Fitting a minibinder to a Paraburkholderia DUF4148 protein

How does a binder grip a surface where small alanines and oily side chains lie among charged groups? Covering the nonpolar parts is generally favorable, but stripping water from a charge has a cost. That is the problem posed by this largely helical site on a DUF4148 domain-containing protein from Paraburkholderia.

The target sequence: MQRQSIKTASLSFGVALVVATSAHAAPDYADLACQAEAHSAQAIARDRDAGVSKESELRKIMLESEQMPYETAMRARAELPAFVNGLYGKYANVPATDVYPKYLAYCRGQLAKGRGAQ

The starting 84-residue minibinder: MKKLSLLMALFAIAIYLVKGKPKKAMKAAKKAKFEDKEDKKALKKLIKKLIKMIENDDDDDDIFDAAEEIEKFLLKLLKKLEKQ

This is the structural model for those sequences.
């Protein structure tokens, strides 16, 4: 199961009760993925501020996505290049330290939207 | 800063674990370029443990514990990269 995950979704429901008694929290890998992406966005903004060209950042993203599984690669290719283009254009004046919390809130909003549809 | 590659790999690992595909998470961990090879070895070991427990249909509580160990380790790696 992806979802079957083995019980990851079921586990979240049942584990919430257990966590109240045992201090174990169900794993939240989706939120971890948001954190990893937010750190990536901040790293891109730091590269921008260090003078790395937009084209070089886009090339890094494309090369790394080739090492990713298809579904994850397609998400990265759909979302991260648009964010690079924004960080070098419309949001060029957003300090790198603000990029992490802004992207994290965006990603968590998308995650909450997906969870509501389940 | 050359940490983008590892961050994208950690993203991929997390997504595969969300999707219940720990074998693909293992492939992503094997391809990741860790600065500290002990971190790579530790992560692979944790994912392998989870895979074996699922294949053996181990107790749900033990599977939860193994999955939580992976989550905690991934958070530690993210914090380590944040400090750099």
């Amino acid at each position: 199961m992806q979802r079957q995950s083995i019980k990851t979704a079921s586990l979240s429901f049942g584990v919430a009760l257990v966590v109240a008694t045992s201090a174990h929290a169900a794993p939240d890998y989706a939120d971890l993925a948001c954190q990893a992406e937010a750190h990536s966005a901040q790293a891109i903004a730091r590269d921008r501020d260090a003078g790395v060209s937009k084209e070089s950042e886009l090339r890094k993203i494309m090369l790394e996505s080739e090492q990713m599984p298809y579904e994850t690669a397609m998400r990265a290719r759909a979302e991260l290049p648009a964010f690079v283009n924004g960080l070098y254009g419309k949001y060029a004046n957003v300090p790198a330290t603000d990029v992490y919390p802004k992207y994290l809130a965006y990603c968590r909003g998308q995650l909450a939207k997906g969870r509501g549809a389940q | 800063m050359k940490k983008l590659s590892l961050l994208m790999a950690l993203f991929a690992i997390a997504i595969y674990l969300v999707k219940g595909k720990p074998k693909k998470a293992m492939k992503a961990a094997k391809k990741a370029k860790f600065e500290d090879k002990e971190d790579k070895k530790a992560l692979k070991k944790l994912i392998k443990k989870l895979i074996k427990m699922i294949e053996n249909d181990d107790d749900d509580d033990d599977i939860f514990d193994a999955a939580e160990e992976i989550e905690k380790f991934l958070l530690k790696l993210l914090k380590k990269l944040e400090k750099q």

All structures and binding changes here are computer predictions, not lab measurements. Each step makes one or two swaps in the reference, the best design so far.

Q: What does I54A, in the binder's third helix, do?

A: It ranks about level, so the starting design remains the reference. Neither isoleucine nor alanine keeps a consistent hold on the target here, which may explain the indifference.

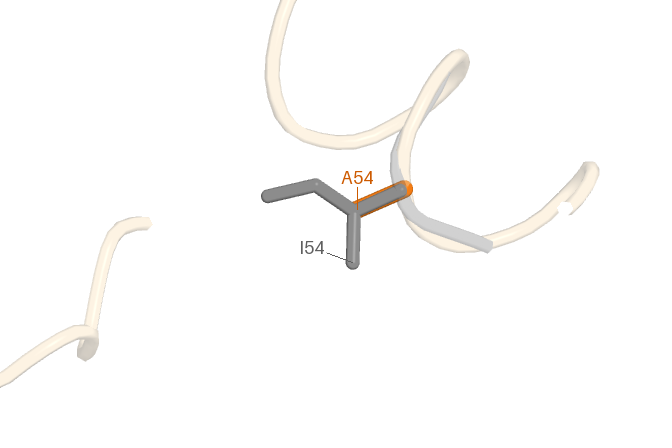
I54A with the old binder overlaid on the new pose, old side chain gray and new orange; target residues, otherwise blue, are too distant to appear. Only one of the repeated predictions is pictured each time, with dashes for its possible hydrogen bonds; a bond that most other predictions lack is treated as absent in the text.

Q: How does A12V, in the first helix, fare?

A: Predicted affinity rises sharply, and this becomes the reference. Alanine touches the target's T72, while valine also reaches R75. The binder settles differently: its M8 gains target A76, its F11 gains target E79, and its S5 trades a hydrogen bond to target E64 for contact with M68. Valine's extra methyl groups plausibly fill space beside the arginine's hydrocarbon stem, though the repositioning may matter too.

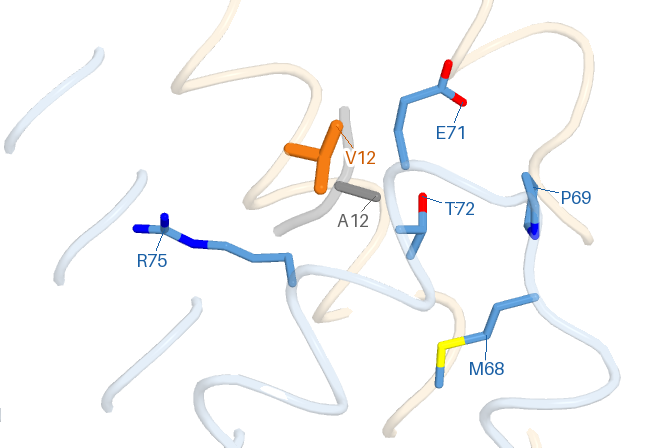
A12V beside target M68, P69, E71, T72 and R75.

Q: What about L4S with V12T, both in the first helix?

A: The pair underperforms badly in silico and is dropped. In the reference, binder L4 rests against target S40, and V12 against T72 and R75. With the swaps, the binder can no longer be placed reliably. Both put hydroxyls where there was only hydrocarbon, a possible cause, but neither can be blamed alone.

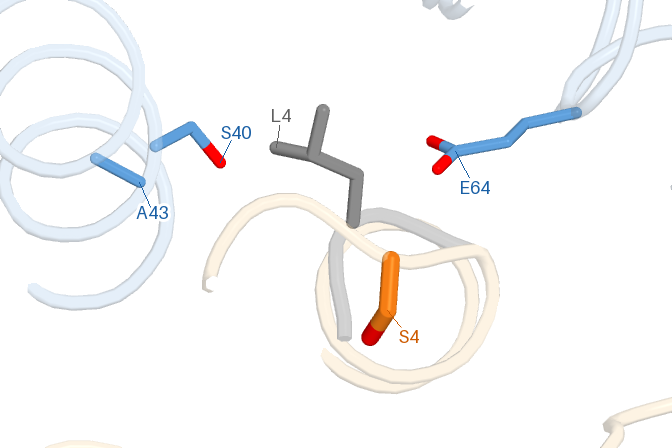
L4S with target S40, A43 and E64.

Q: What happens with A67V, in the fourth helix?

A: The design ranks far lower, so alanine stays. That alanine sits against target P27 and makes a backbone hydrogen bond to Y29, whereas valine leaves the binding arrangement uncertain. A branched side chain may be too bulky for so close an approach.

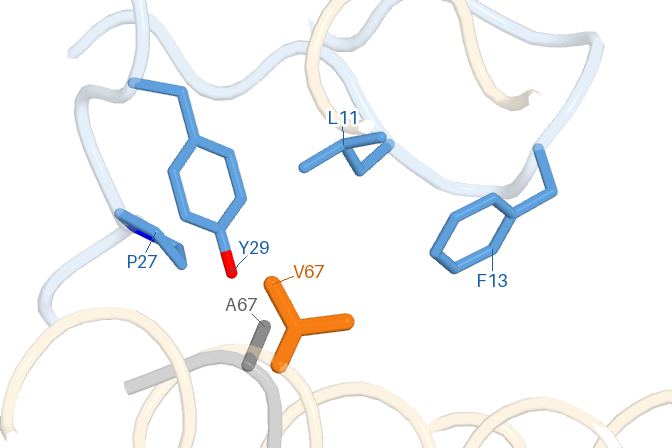
A67V near target L11, F13, P27 and Y29.

Q: Where do S5P and V12F, in the first helix, leave the design?

A: Far behind in the prediction, and neither is kept. Phenylalanine retains valine's target partners, T72 and R75, and proline adds target E64 to serine's M68. However, binder M8 loses target R75, and binder F11 loses E79. The large ring may displace its neighbors, or proline may disturb the helix; this step cannot separate the two.

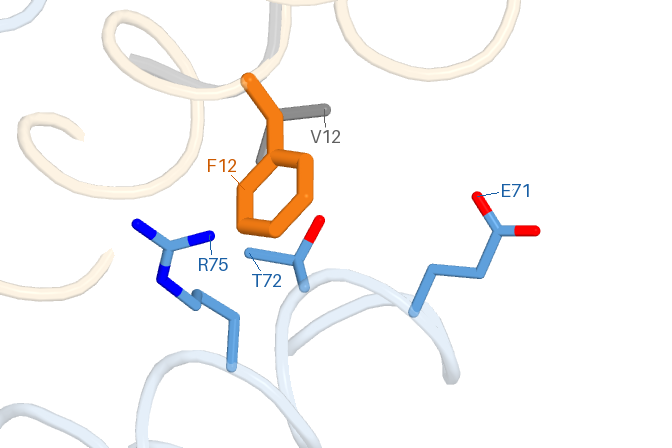
V12F against target E71, T72 and R75.

Q: How does L7Q, in the first helix, compare?

A: Predicted affinity falls steeply, and leucine is retained. Binder L7 lies against target H39, but with glutamine no dependable complex emerges. The side chains are similar in size, which suggests that the histidine ring favors a nonpolar partner here.

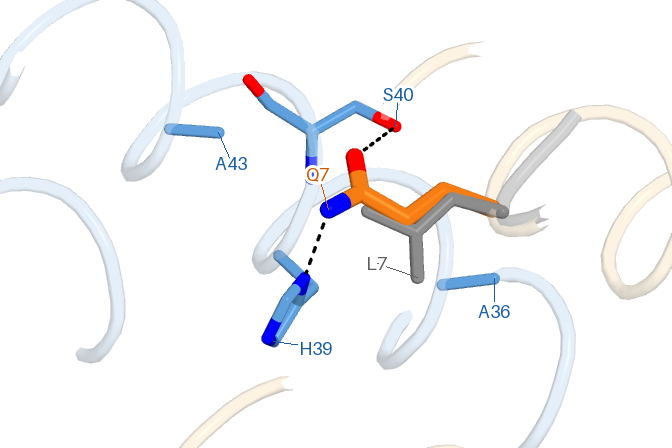
L7Q with target A36, H39, S40 and A43.

Q: And L7G together with the fourth-helix swap D60E?

A: This pair is predicted to bind much worse and is discarded. Where leucine leans on target H39, glycine only grazes A36, H39 and S40. Binder D60 has a salt bridge to target K7 that glutamate does not maintain. The binder also moves, its L4 leaving target S40 for Q67. Losing leucine's nonpolar surface would fit the L7Q result, but the broken salt bridge could contribute.

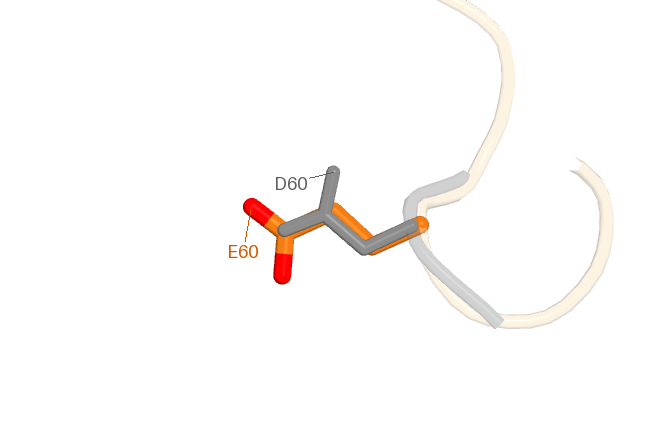
D60E with the old binder overlaid on the new pose and no target residue near enough to show.

Q: What comes of E71D, in the binder's fourth helix?

A: It ranks much lower, so glutamate stays. Binder E71 lies along target P27, Y29 and L32 and hydrogen-bonds to the backbone of D28. Aspartate keeps P27 and Y29 but loses L32 and that bond. Since it has the same charge and is one carbon shorter, reach is probably what matters.

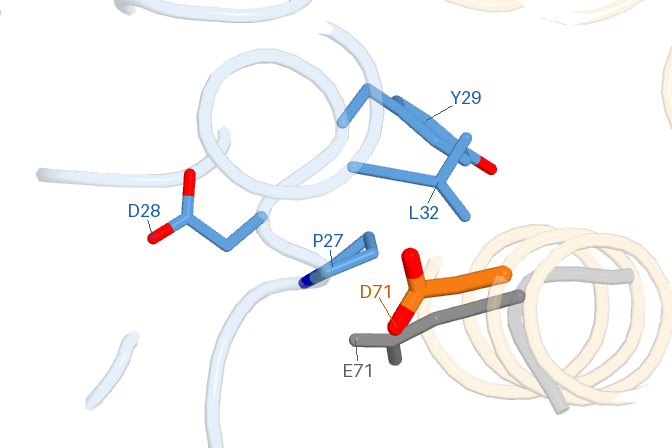
Binder E71D beside target P27, D28, Y29 and L32.

Q: What about M1S at the chain's start, with F11A in the first helix?

A: The pair outperforms the reference in silico and replaces it. Binder position 1 keeps its backbone hydrogen bond to target E64. Phenylalanine contacts target A33, E37, R75 and E79, while alanine merely brushes A33, A36 and R75. Binder K33 also gains a hydrogen bond to the backbone of target Q67. Removing an oily ring from among charges may help, although the credit belongs to the pair.

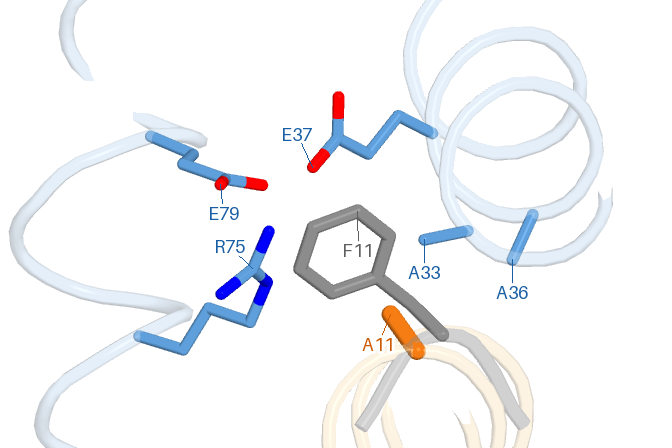
F11A with target A33, A36, E37, R75 and E79.

Q: How do L4V and A11M, both in the first helix, perform?

A: They come out far behind in the prediction and are set aside. Valine meets target L80 instead of leucine's S40. Methionine presses against target A33, A36, E37, R75 and E79, where alanine makes little contact. The binder moves, losing its S1 hydrogen bond to target E64 and its A14 contact with target A33. Renewed bulk at position 11 may be unwelcome, but L4V could equally be responsible.

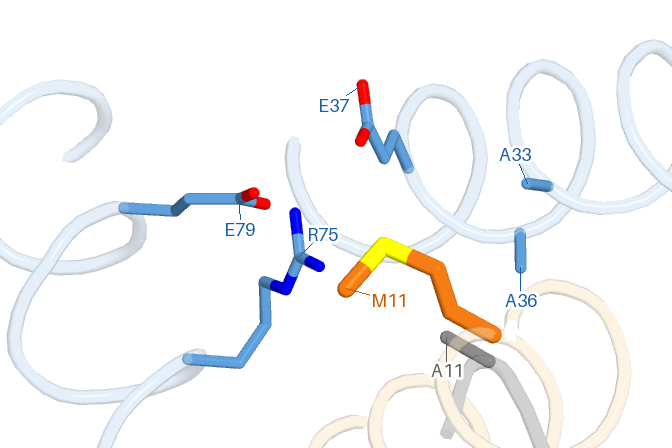
A11M among target A33, A36, E37, R75 and E79.

Q: What follows from K31E in the second helix and L78I in the fourth?

A: Predicted affinity holds roughly steady, and the reference stands. Binder position 31 stays against target P69 but loses its salt bridge to target E71, which gains a hydrogen bond from binder Y16. Isoleucine keeps target A36 and exchanges H39 for L32. These gains and losses may offset each other.

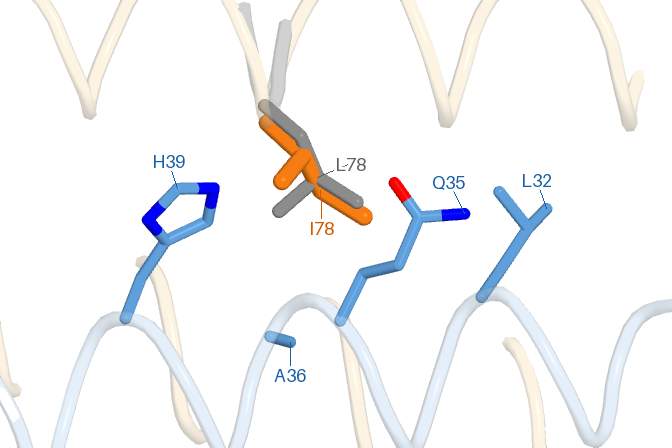
L78I near target L32, Q35, A36 and H39.

Q: What does V18H, in the binder's first helix, do?

A: It is predicted to bind better and becomes the reference. Histidine keeps valine's contacts with target Y29 and A30 and extends to A117. Binder I15 gains target R75 and A117, and binder K19 hydrogen-bonds to the backbone of target Q118. The larger, more polar ring may suit this spot near the target's tail.

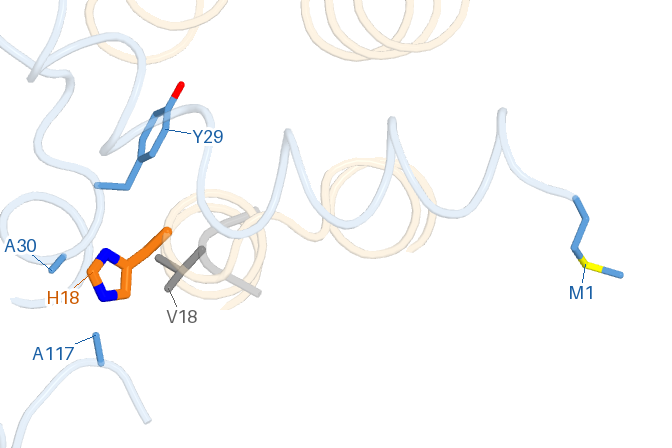
Binder V18H with target M1, Y29, A30 and A117.

Q: How does A9S, in the first helix, rank?

A: About the same, so it is not carried forward. Both residues only skim target T72, and the added hydroxyl seems to have little to act on.

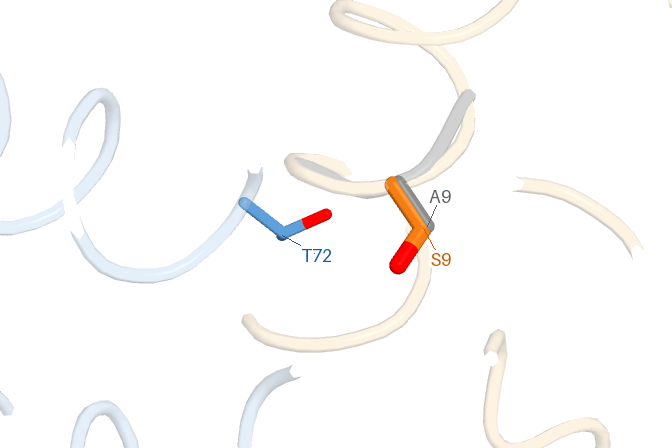
A9S beside target T72.

Q: What about E82G, late in the fourth helix?

A: The prediction is essentially a tie, and the reference stays. Glutamate's contact with target H39 gives way to a backbone hydrogen bond with R46, and binder L78 gains a backbone hydrogen bond to H39. Binder I15 and H18 both lose target A117, so that contact alone may not explain histidine's advantage.

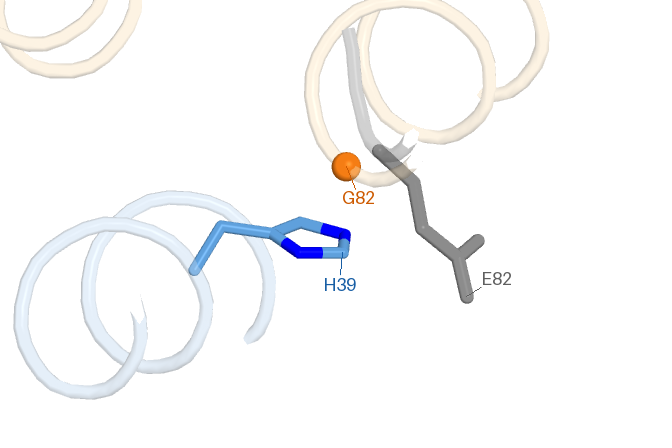
E82G with target H39.

Q: How does D61Y, in the fourth helix, compare?

A: It performs comparably in silico and is not adopted. Neither side chain engages the target persistently. Binder F64 loses target H24 at no evident cost.

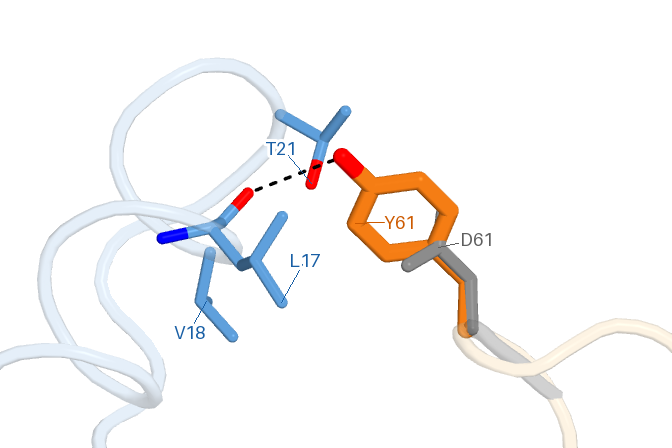
D61Y with the old binder overlaid on the new pose, near target L17, V18 and T21.

Q: What happens with I54V in the third helix and L75K in the fourth?

A: The ranking hardly moves, leaving the reference in place. Valine picks up target L11, where isoleucine has no lasting partner. Lysine preserves leucine's contact with target L32, perhaps through its hydrocarbon stem.

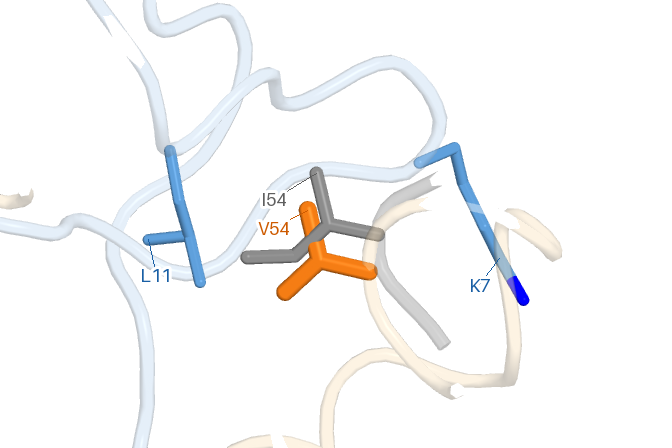
I54V near target K7 and L11.

The best design overall carries M1S, F11A, A12V and V18H. It is predicted to bind far better than the start, with a confidently modelled interface.

Its sequence: SKKLSLLMALAVIAIYLHKGKPKKAMKAAKKAKFEDKEDKKALKKLIKKLIKMIENDDDDDDIFDAAEEIEKFLLKLLKKLEKQ

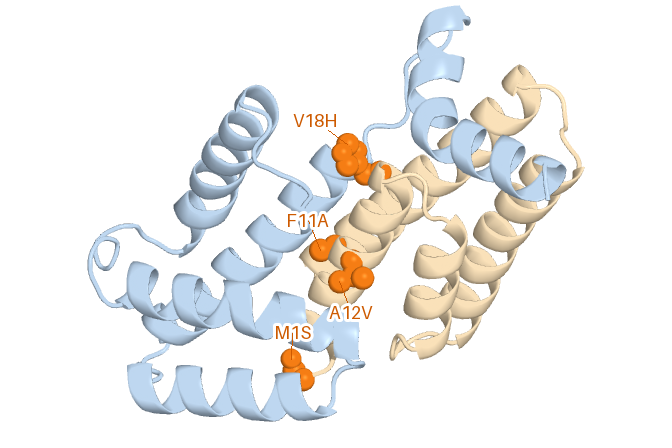
The final complex, target pale blue and binder pale orange, with side chains changed from the start as orange spheres.

What does this target want? The predictions favor an interface carried by the binder's first and fourth helices. On the first, they favor valine at 12 against target T72 and R75, nonpolar leucine at 7 against H39, and histidine at 18 beside Y29 and A30. Leucine at 4 and a small residue at 11 also look preferable, though only paired swaps support this. On the fourth, they favor alanine at 67 near target P27, and a glutamate at 71 long enough to reach the backbone of target D28.

The predictions argue against glutamine at binder position 7, valine at 67 and aspartate at 71. Less certainly, they disfavor threonine or phenylalanine at 12, and proline at 5 or glycine at 7. Binder positions 9, 31, 54, 61, 75, 78 and 82 tolerate the swaps tried, with no clear predicted gain.